Interviewer: The target is a DUF4242 domain-containing protein from Halobacteria, possibly just one domain of it: MTDQDLIDFGIWRRMNEDVTTEEAKRDALEASQGAIAELREEGLEVEWVRTDVLEDPDDDTDCAYCHYRASSEEVIREHSERAGLPVTELTRMDDQFDRSDLE

The starting binder is this minibinder: SVVEKMEIALEEQEKLIKEGASKEEAFKINLEAYLLMEELIELMKKSPTEELIKSVKRAHYDFARLNFDLYKGYEGFKVFSISSKDVNN

Predicted structure:
């Protein structure tokens, strides 16, 4: 556990409220960080990598696409439950490429 | 137009995922869509009309969704991704 054998997970979250405001983003980030701290005190490591907030073009429900690292899917689900964040779909993923990987 | 090219690329990516195309073919289409997405963002920065901004946000949502589906369909697949910071700036 101590040598960071963490797995990358992608989380698709259909949010039930407008999450495009800075207040909503701050509240979600704070909730996530609090849950990470709680799990760390229990010996479970969770790392937040990035989140993209996406506007659903066909309705008022926004989505958050999150990249996290953790030891297992169960840890990801526990983190999300404590943070009060929905998990609509969850999958293993890998690191992502960007422009620098082409150059 | 770049918007039309992006729409075509996203449709092709969706089709490939549904048809179970090879990992190599899925990678090529993902890269093509990524490069078009970057071109759209550059156009938006140069000419930030309401219509183009909406098109870029639509394209970004669809691209991210299909990228997520690629992870579900292909073990060990790495996608090219676009940060929402680049779209919302």
């Amino acid at each position: 556990m101590t040598d960071q054998d963490l797995i990358d997970f992608g989380i698709w979250r259909r949010m039930n409220e407008d999450v495009t405001t800075e207040e909503a983003k701050r509240d979600a980030l704070e909730a996530s960080q609090g849950a990470i701290a709680e799990l760390r005190e229990e010996g479970l490591e969770v790392e937040w990598v990035r989140t993209d907030v996406l506007e659903d073009p066909d309705d008022d429900t926004d989505c958050a696409y999150c990249h996290y690292r953790a030891s297992s899917e169960e840890v990801i689900r526990e983190h999300s439950e404590r943070a009060g964040l929905p998990v609509t779909e969850l999958t293993r993923m890998d690191d992502q490429f960007d422009r620098s990987d082409l150059e | 137009s770049v918007v039309e090219k992006m729409e075509i690329a996203l449709e092709e990516q969706e089709k490939l995922i549904k048809e179970g195309a090879s990992k190599e073919e899925a990678f090529k289409i993902n890269l093509e869509a990524y490069l078009l997405m970057e071109e759209l963002i550059e156009l938006m920065k140069k000419s930030p009309t309401e219509e183009l901004i909406k098109s870029v946000k639509r394209a970004h949502y669809d691209f991210a969704r299909l990228n997520f589906d690629l992870y579900k369909g292909y073990e060990g697949f790495k996608v090219f991704s676009i940060s929402s910071k680049d779209v919302n700036n």

Where do they meet?

Designer: The binder's third helix lies across target strands bearing W12, L54 and Y65, with the aromatic binder residues Y61, F68 and Y71 along its face. The following loop runs beside the target's acidic stretch from D94 to D98, and the second helix reaches target R99 and L102. All the structures and outcomes we discuss are computed, not measured.

Interviewer: Does the F68I/Y71W mutant weaken or strengthen the binder's association with the target?

Designer: Neither, in the prediction. Binder F68 spreads over target G10 to W12, Y65 and E89 to T91, whereas isoleucine reaches only W12 and Y65. Tryptophan at 71 gives up a hydrogen bond to the target's D94 backbone but adds packing on its Y65 and Q96, which may compensate. The starting design remains the parent.

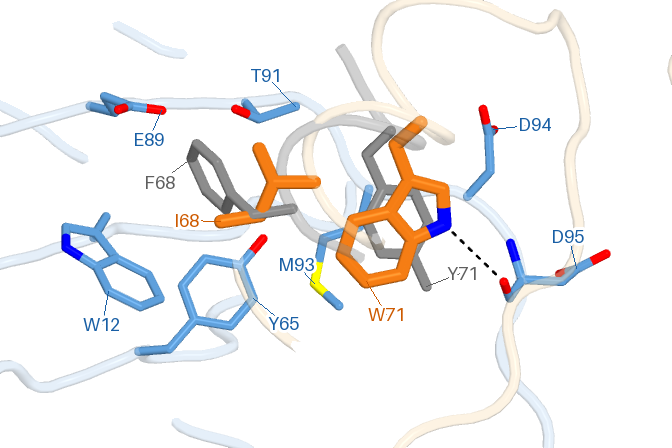
F68I/Y71W near target W12, Y65 and M93, with old side chains gray, new ones orange and target residues blue. These views use one predicted model apiece and draw its polar contacts as dashes; only those that persist from model to model count as bonds in the text.

Interviewer: Would L31F/F80Y make a better or a worse binder?

Designer: A comparable one, by prediction. Phenylalanine at 31 only grazes target L102, where leucine packs against it. Tyrosine at 80 keeps target F97 and L102 but loses D98. This edge seems to tolerate looser packing.

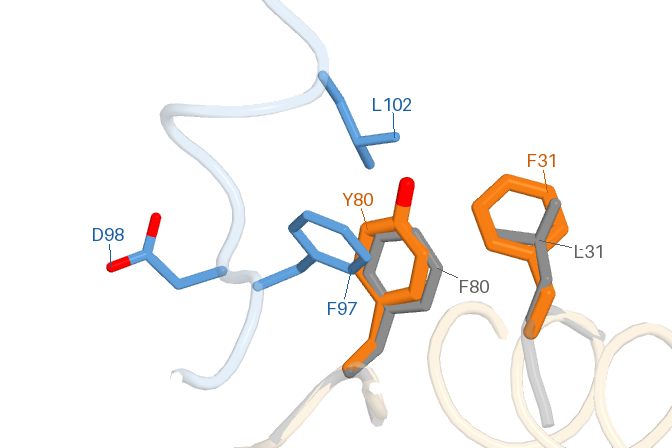
L31F/F80Y beside target F97, D98 and L102.

Interviewer: Is binding impaired by L31I/R65Q?

Designer: No, it's predicted to be preserved. Isoleucine also loosens the contact with target L102. Glutamine still rests on target W12 but, being neutral, cannot keep arginine's salt bridge to target E89. Binder R58 gains a bridge to target D56, possibly offsetting that.

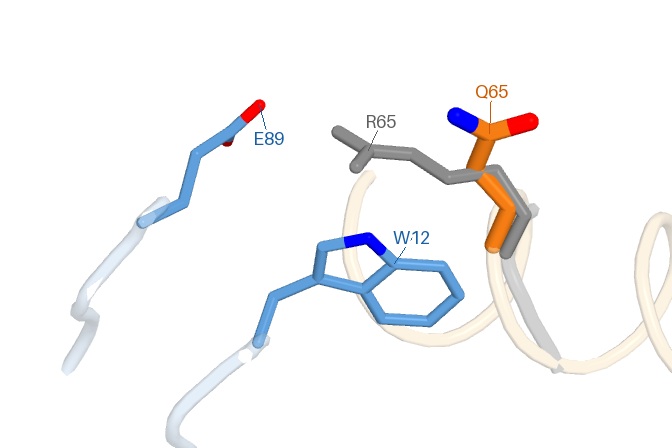
R65Q with target W12 and E89.

Interviewer: Is binding gained or reduced with S83Y/S84H?

Designer: Neither; predicted binding is about unchanged. Tyrosine at 83 reaches target R50, which serine hardly meets. Histidine at 84 loses serine's hydrogen bonds to target D52, but binder N88 picks one up. It looks like an even trade.

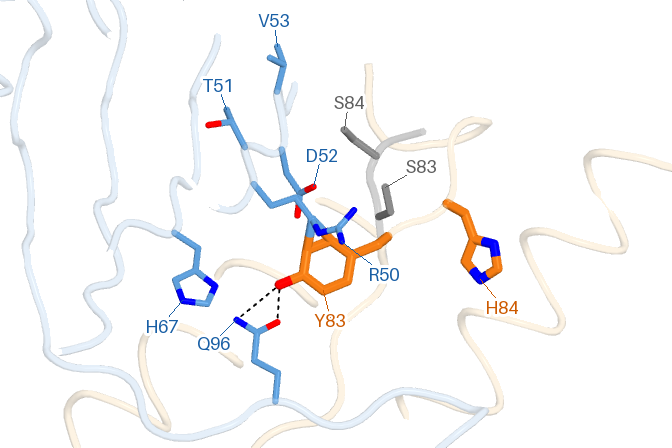
S83Y/S84H near target R50 and D52.

Interviewer: Briefly, L35R/Y71F/S83T and binding?

Designer: No clear computed effect. Binder position 35 goes from marginal contact to none that lasts, and threonine at 83 settles against target R50. Without its hydroxyl, the ring at 71 loses the hydrogen bond to target D94, but keeps its packing and adds target Q96.

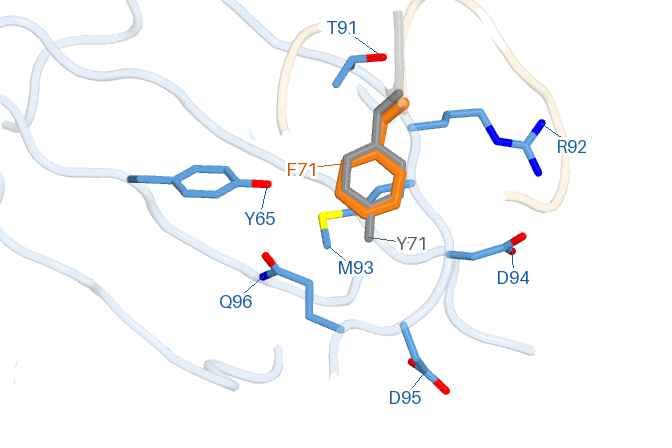
Y71F among target M93, D94 and Q96.

Interviewer: What does K57R/Y61L/F68M do to binding strength?

Designer: Modelled strength is essentially unaffected. Arginine keeps the salt bridge to target E55. Leucine at 61 covers less than tyrosine and loses its hydrogen bond to target D56, yet still meets target W12 and L54. Methionine retains much of F68's footprint. Hydrophobic cover may matter more here than the rings themselves.

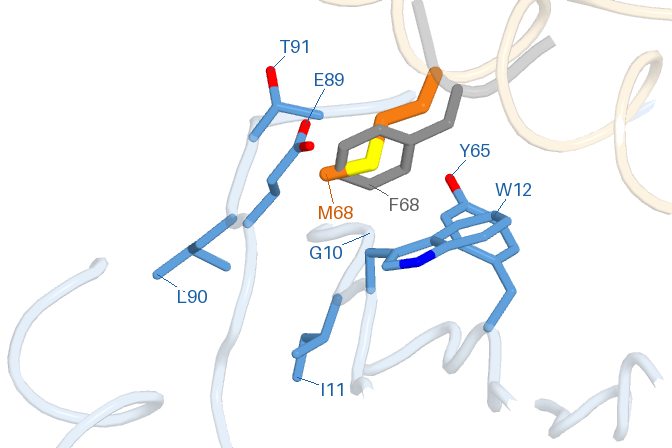
F68M against target W12, Y65 and E89 to T91.

Interviewer: Does R65Y/K78N weaken or strengthen the association?

Designer: The prediction says neither. The binder's new tyrosine stays on target W12 and replaces the salt bridge to target E89 with a hydrogen bond. Asparagine at 78 keeps target F97, trading packing on D94 for a hydrogen bond to the D95 backbone.

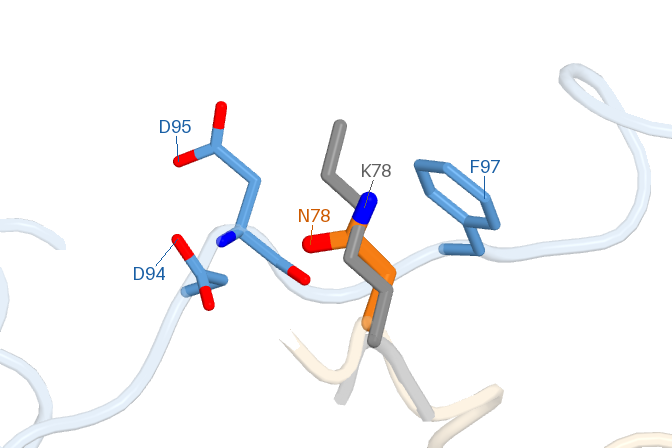
K78N beside target D94, D95 and F97.

Interviewer: Better or worse with R58Q/N88Q?

Designer: Comparable, as modelled. Glutamine at 58 still leans on target P57 but forfeits the salt bridge to target D58, so that bridge appears dispensable. Binder position 88 only brushes the target either way.

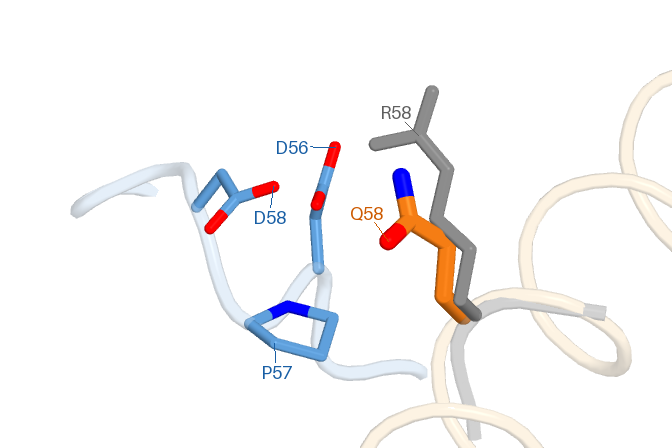
R58Q near target P57 and D58.

Interviewer: Does K57V/Y61K impair binding?

Designer: Yes, severely in the prediction, and no reliable bound arrangement emerges. Valine cannot reproduce lysine's salt bridge to target E55, and lysine at 61 puts a charge where tyrosine covers target W12, L54 and C63. Since leucine is tolerated there, I suspect the lost hydrophobic cover, though the swaps aren't separated. The parent stays.

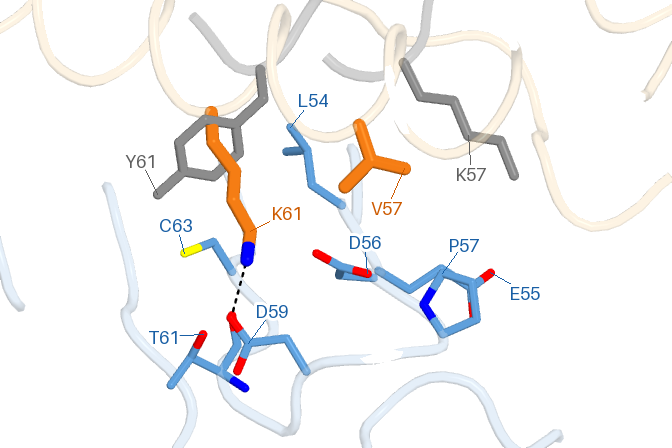
K57V/Y61K near target L54, E55 and C63.

Interviewer: Is binding gained or reduced with E38Y/K57R?

Designer: It's expected to stay level. Tyrosine packs against target R99 without glutamate's salt bridge, and this time arginine at 57 finds no lasting partner in place of target E55. Neither bridge looks essential.

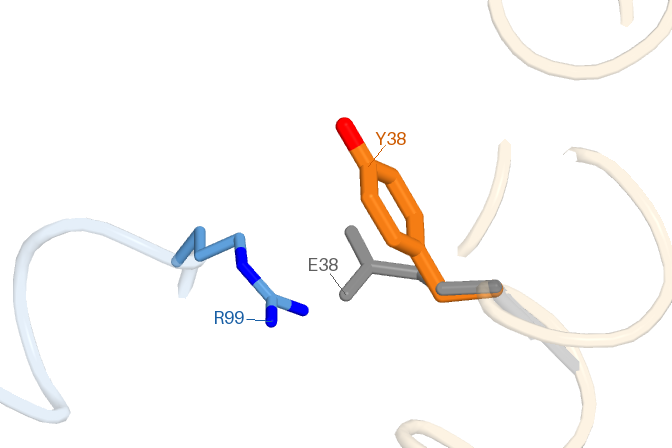
E38Y next to target R99.

Interviewer: Briefly, A64S/Y71F?

Designer: It improves predicted binding and becomes the parent. Serine keeps alanine's contact with target L54 but leaves W12. Phenylalanine stays on target M93 and D94 without the hydrogen bond. These losses don't explain the gain. Y71F appeared earlier in a neutral mutant, which hints at serine without isolating it.

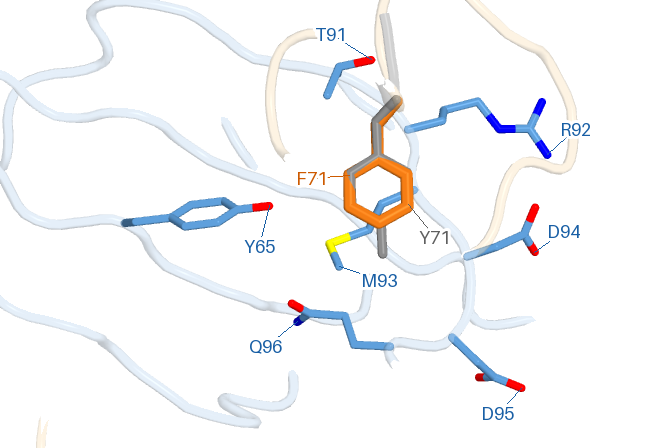
Y71F beside target Y65, M93 and D94.

Interviewer: What is the impact of Y34F/E38P/F71D on binding strength?

Designer: Predicted strength falls sharply, with no trustworthy placement of the binder. Phenylalanine lacks the hydroxyl that bonds to the target's R99 backbone. Proline removes the salt bridge to R99 and may distort the binder's second helix. Aspartate replaces a ring on target M93 with negative charge beside an acidic loop. Any of these could contribute.

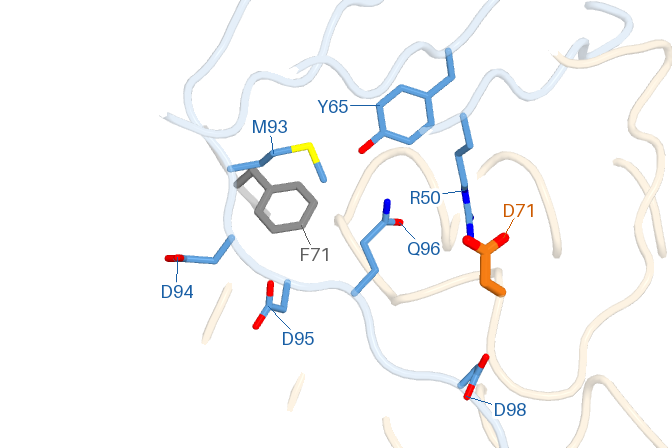
F71D near target M93, D94 and D95, with the mutant laid onto the parent's pose.

Interviewer: Does Y34M/F71W weaken or strengthen the association?

Designer: It weakens it in the prediction. Methionine scarcely reaches target R99 and L102, losing tyrosine's packing on target D98 and its backbone hydrogen bond. Tryptophan leaves target D94 and spreads toward G10, Y65 and T91. An earlier mutant tolerates that tryptophan, so I lean toward the loss of binder Y34, but the background differs.

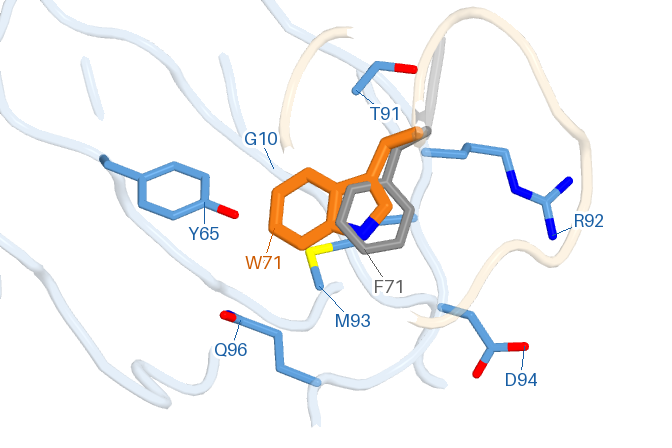
F71W among target G10, Y65, T91 and M93.

Interviewer: Is N30H/V79G a better or a worse binder?

Designer: A better one by prediction, and the new parent. Neither residue at 30 holds a contact with the target. Glycine at 79 keeps valine's backbone hydrogen bond to target F97 and adds one to D95, while binder N67 begins hydrogen bonding to target Y65 and Q96. Glycine's freedom may help the loop settle, although histidine could contribute indirectly.

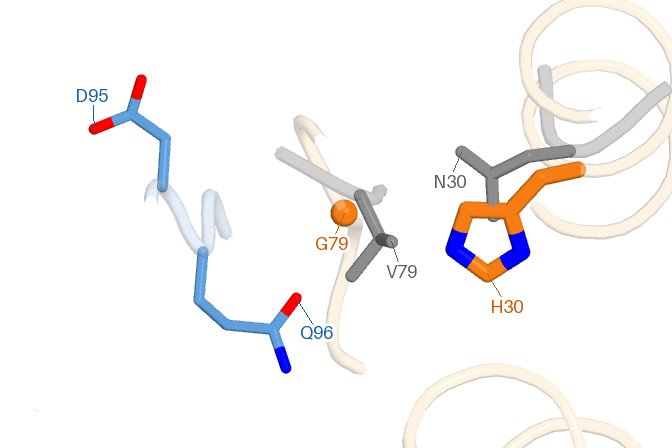
N30H/V79G with target D95 and Q96.

Interviewer: Is binding impaired by Y61I/S64F/F68T?

Designer: Yes, heavily, as computed; the complex has no dependable pose. Isoleucine and threonine shrink the binder's broad contacts around target W12, while phenylalanine puts bulk where a small serine meets target L54. Lost cover and crowding are both plausible.

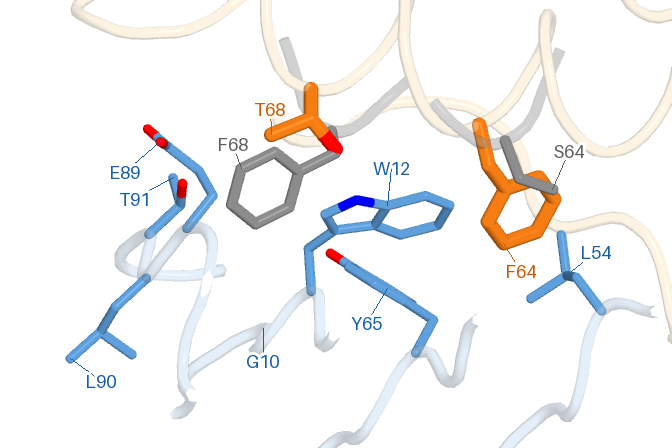
S64F/F68T near target W12, L54 and Y65.

Interviewer: Gained or reduced with R58E/S64I/K72E?

Designer: Greatly reduced, in the prediction. The glutamates remove salt bridges to target D58 and E89, and binder E72 now sits near the like-charged E89. Isoleucine touches more than serine, adding target W12 and Y65, but binder N67 loses its hold on that tyrosine. Repulsion and crowding may both be at work.

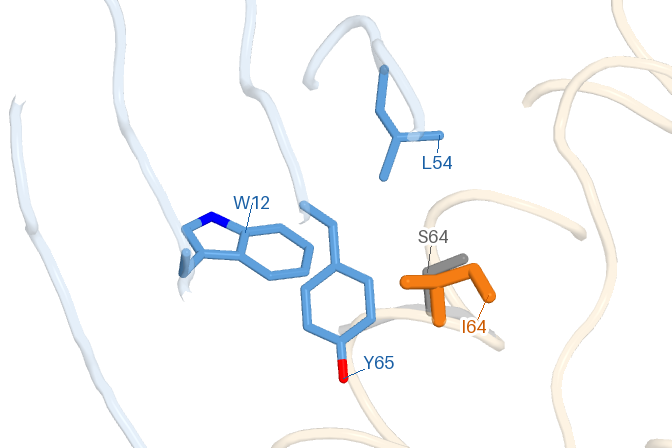
S64I against target W12, L54 and Y65.

Interviewer: Briefly, E14K/M44K/F71Y?

Designer: Predicted binding improves, so this becomes the parent. Tyrosine at 71 packs more narrowly than phenylalanine, keeping target M93, and hydrogen bonds to the target's D95 backbone. Binder F27 and L31 regain target F97 and L102. Positions 14 and 44 have no steady contact before or after, but extra positive charge may suit this acidic target. The credit can't be divided.

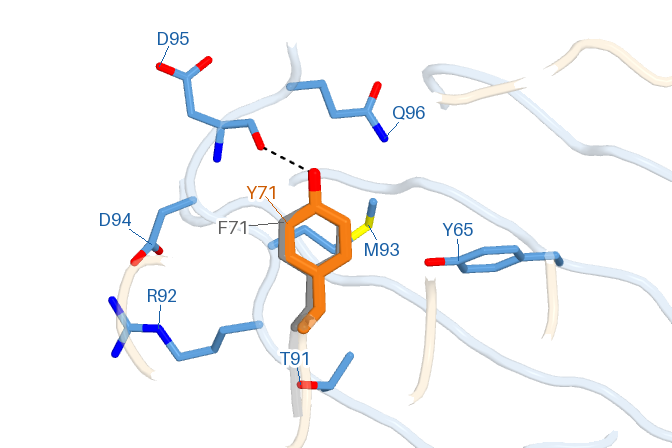
F71Y beside target M93, D94 and D95.

Interviewer: How does S64A/G79T affect binding strength?

Designer: It decreases greatly in the prediction. Alanine regains target W12 alongside L54, and threonine keeps the backbone bond to target F97 and adds one to D95, while binder S81 loses its hydrogen bond to target Q96. Those contacts hardly account for such a drop. Still, the mutant removes both the serine and the glycine that arrived with earlier gains, suggesting at least one matters.

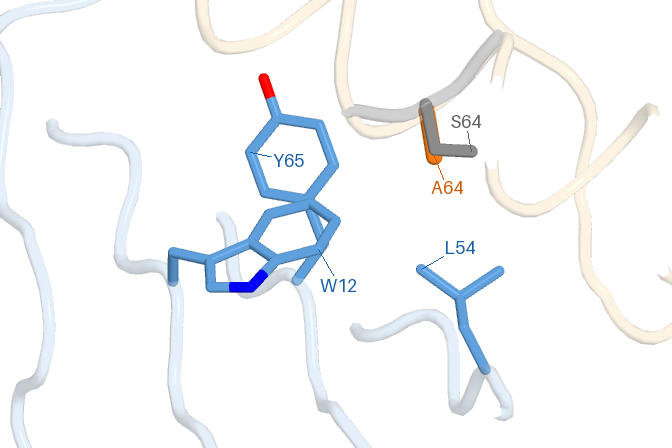
S64A near target W12, L54 and Y65.

Interviewer: Which design comes out best overall?

Designer: The last parent, carrying E14K/N30H/M44K/A64S/V79G, with position 71 back to tyrosine. It is predicted to bind far better than the start, with a confidently modelled interface. Its sequence is: SVVEKMEIALEEQKKLIKEGASKEEAFKIHLEAYLLMEELIELKKKSPTEELIKSVKRAHYDFSRLNFDLYKGYEGFKGFSISSKDVNN

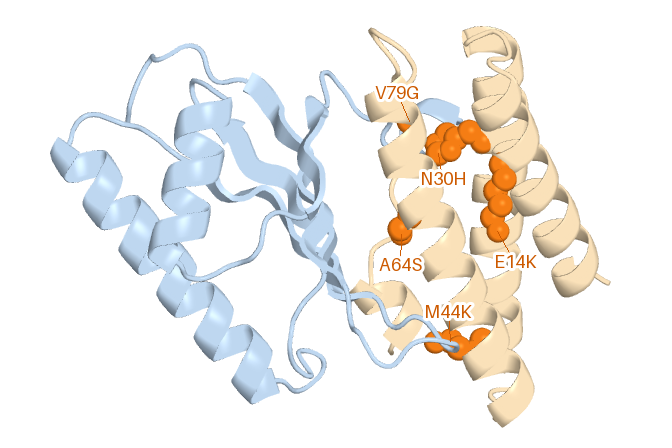
The final complex, with the target pale blue, the binder pale orange and side chains that differ from the start as orange spheres.

Interviewer: So what does this target want from a binder?

Designer: The predictions favor hydrophobic cover over target W12, L54 and Y65, supplied by binder Y61 and F68, though leucine at 61 and methionine or isoleucine at 68 are tolerated. Between them they favor a small residue at 64, serine in the best design. Binder position 71 suits tyrosine or phenylalanine against target M93. Along the target loop, they favor glycine at binder 79, pairing its backbone with target F97, and retaining binder Y34 near target R99 and L102.

Several peripheral salt bridges appear expendable, but the predictions favor keeping the binder positive near the target's acidic residues. The things to avoid are acids at binder 58, 71 and 72, lysine at 61, bulk at 64, proline in the second helix, and giving up S64 and G79 together. Each warning comes from combined swaps, so the blame on any single position is an inference.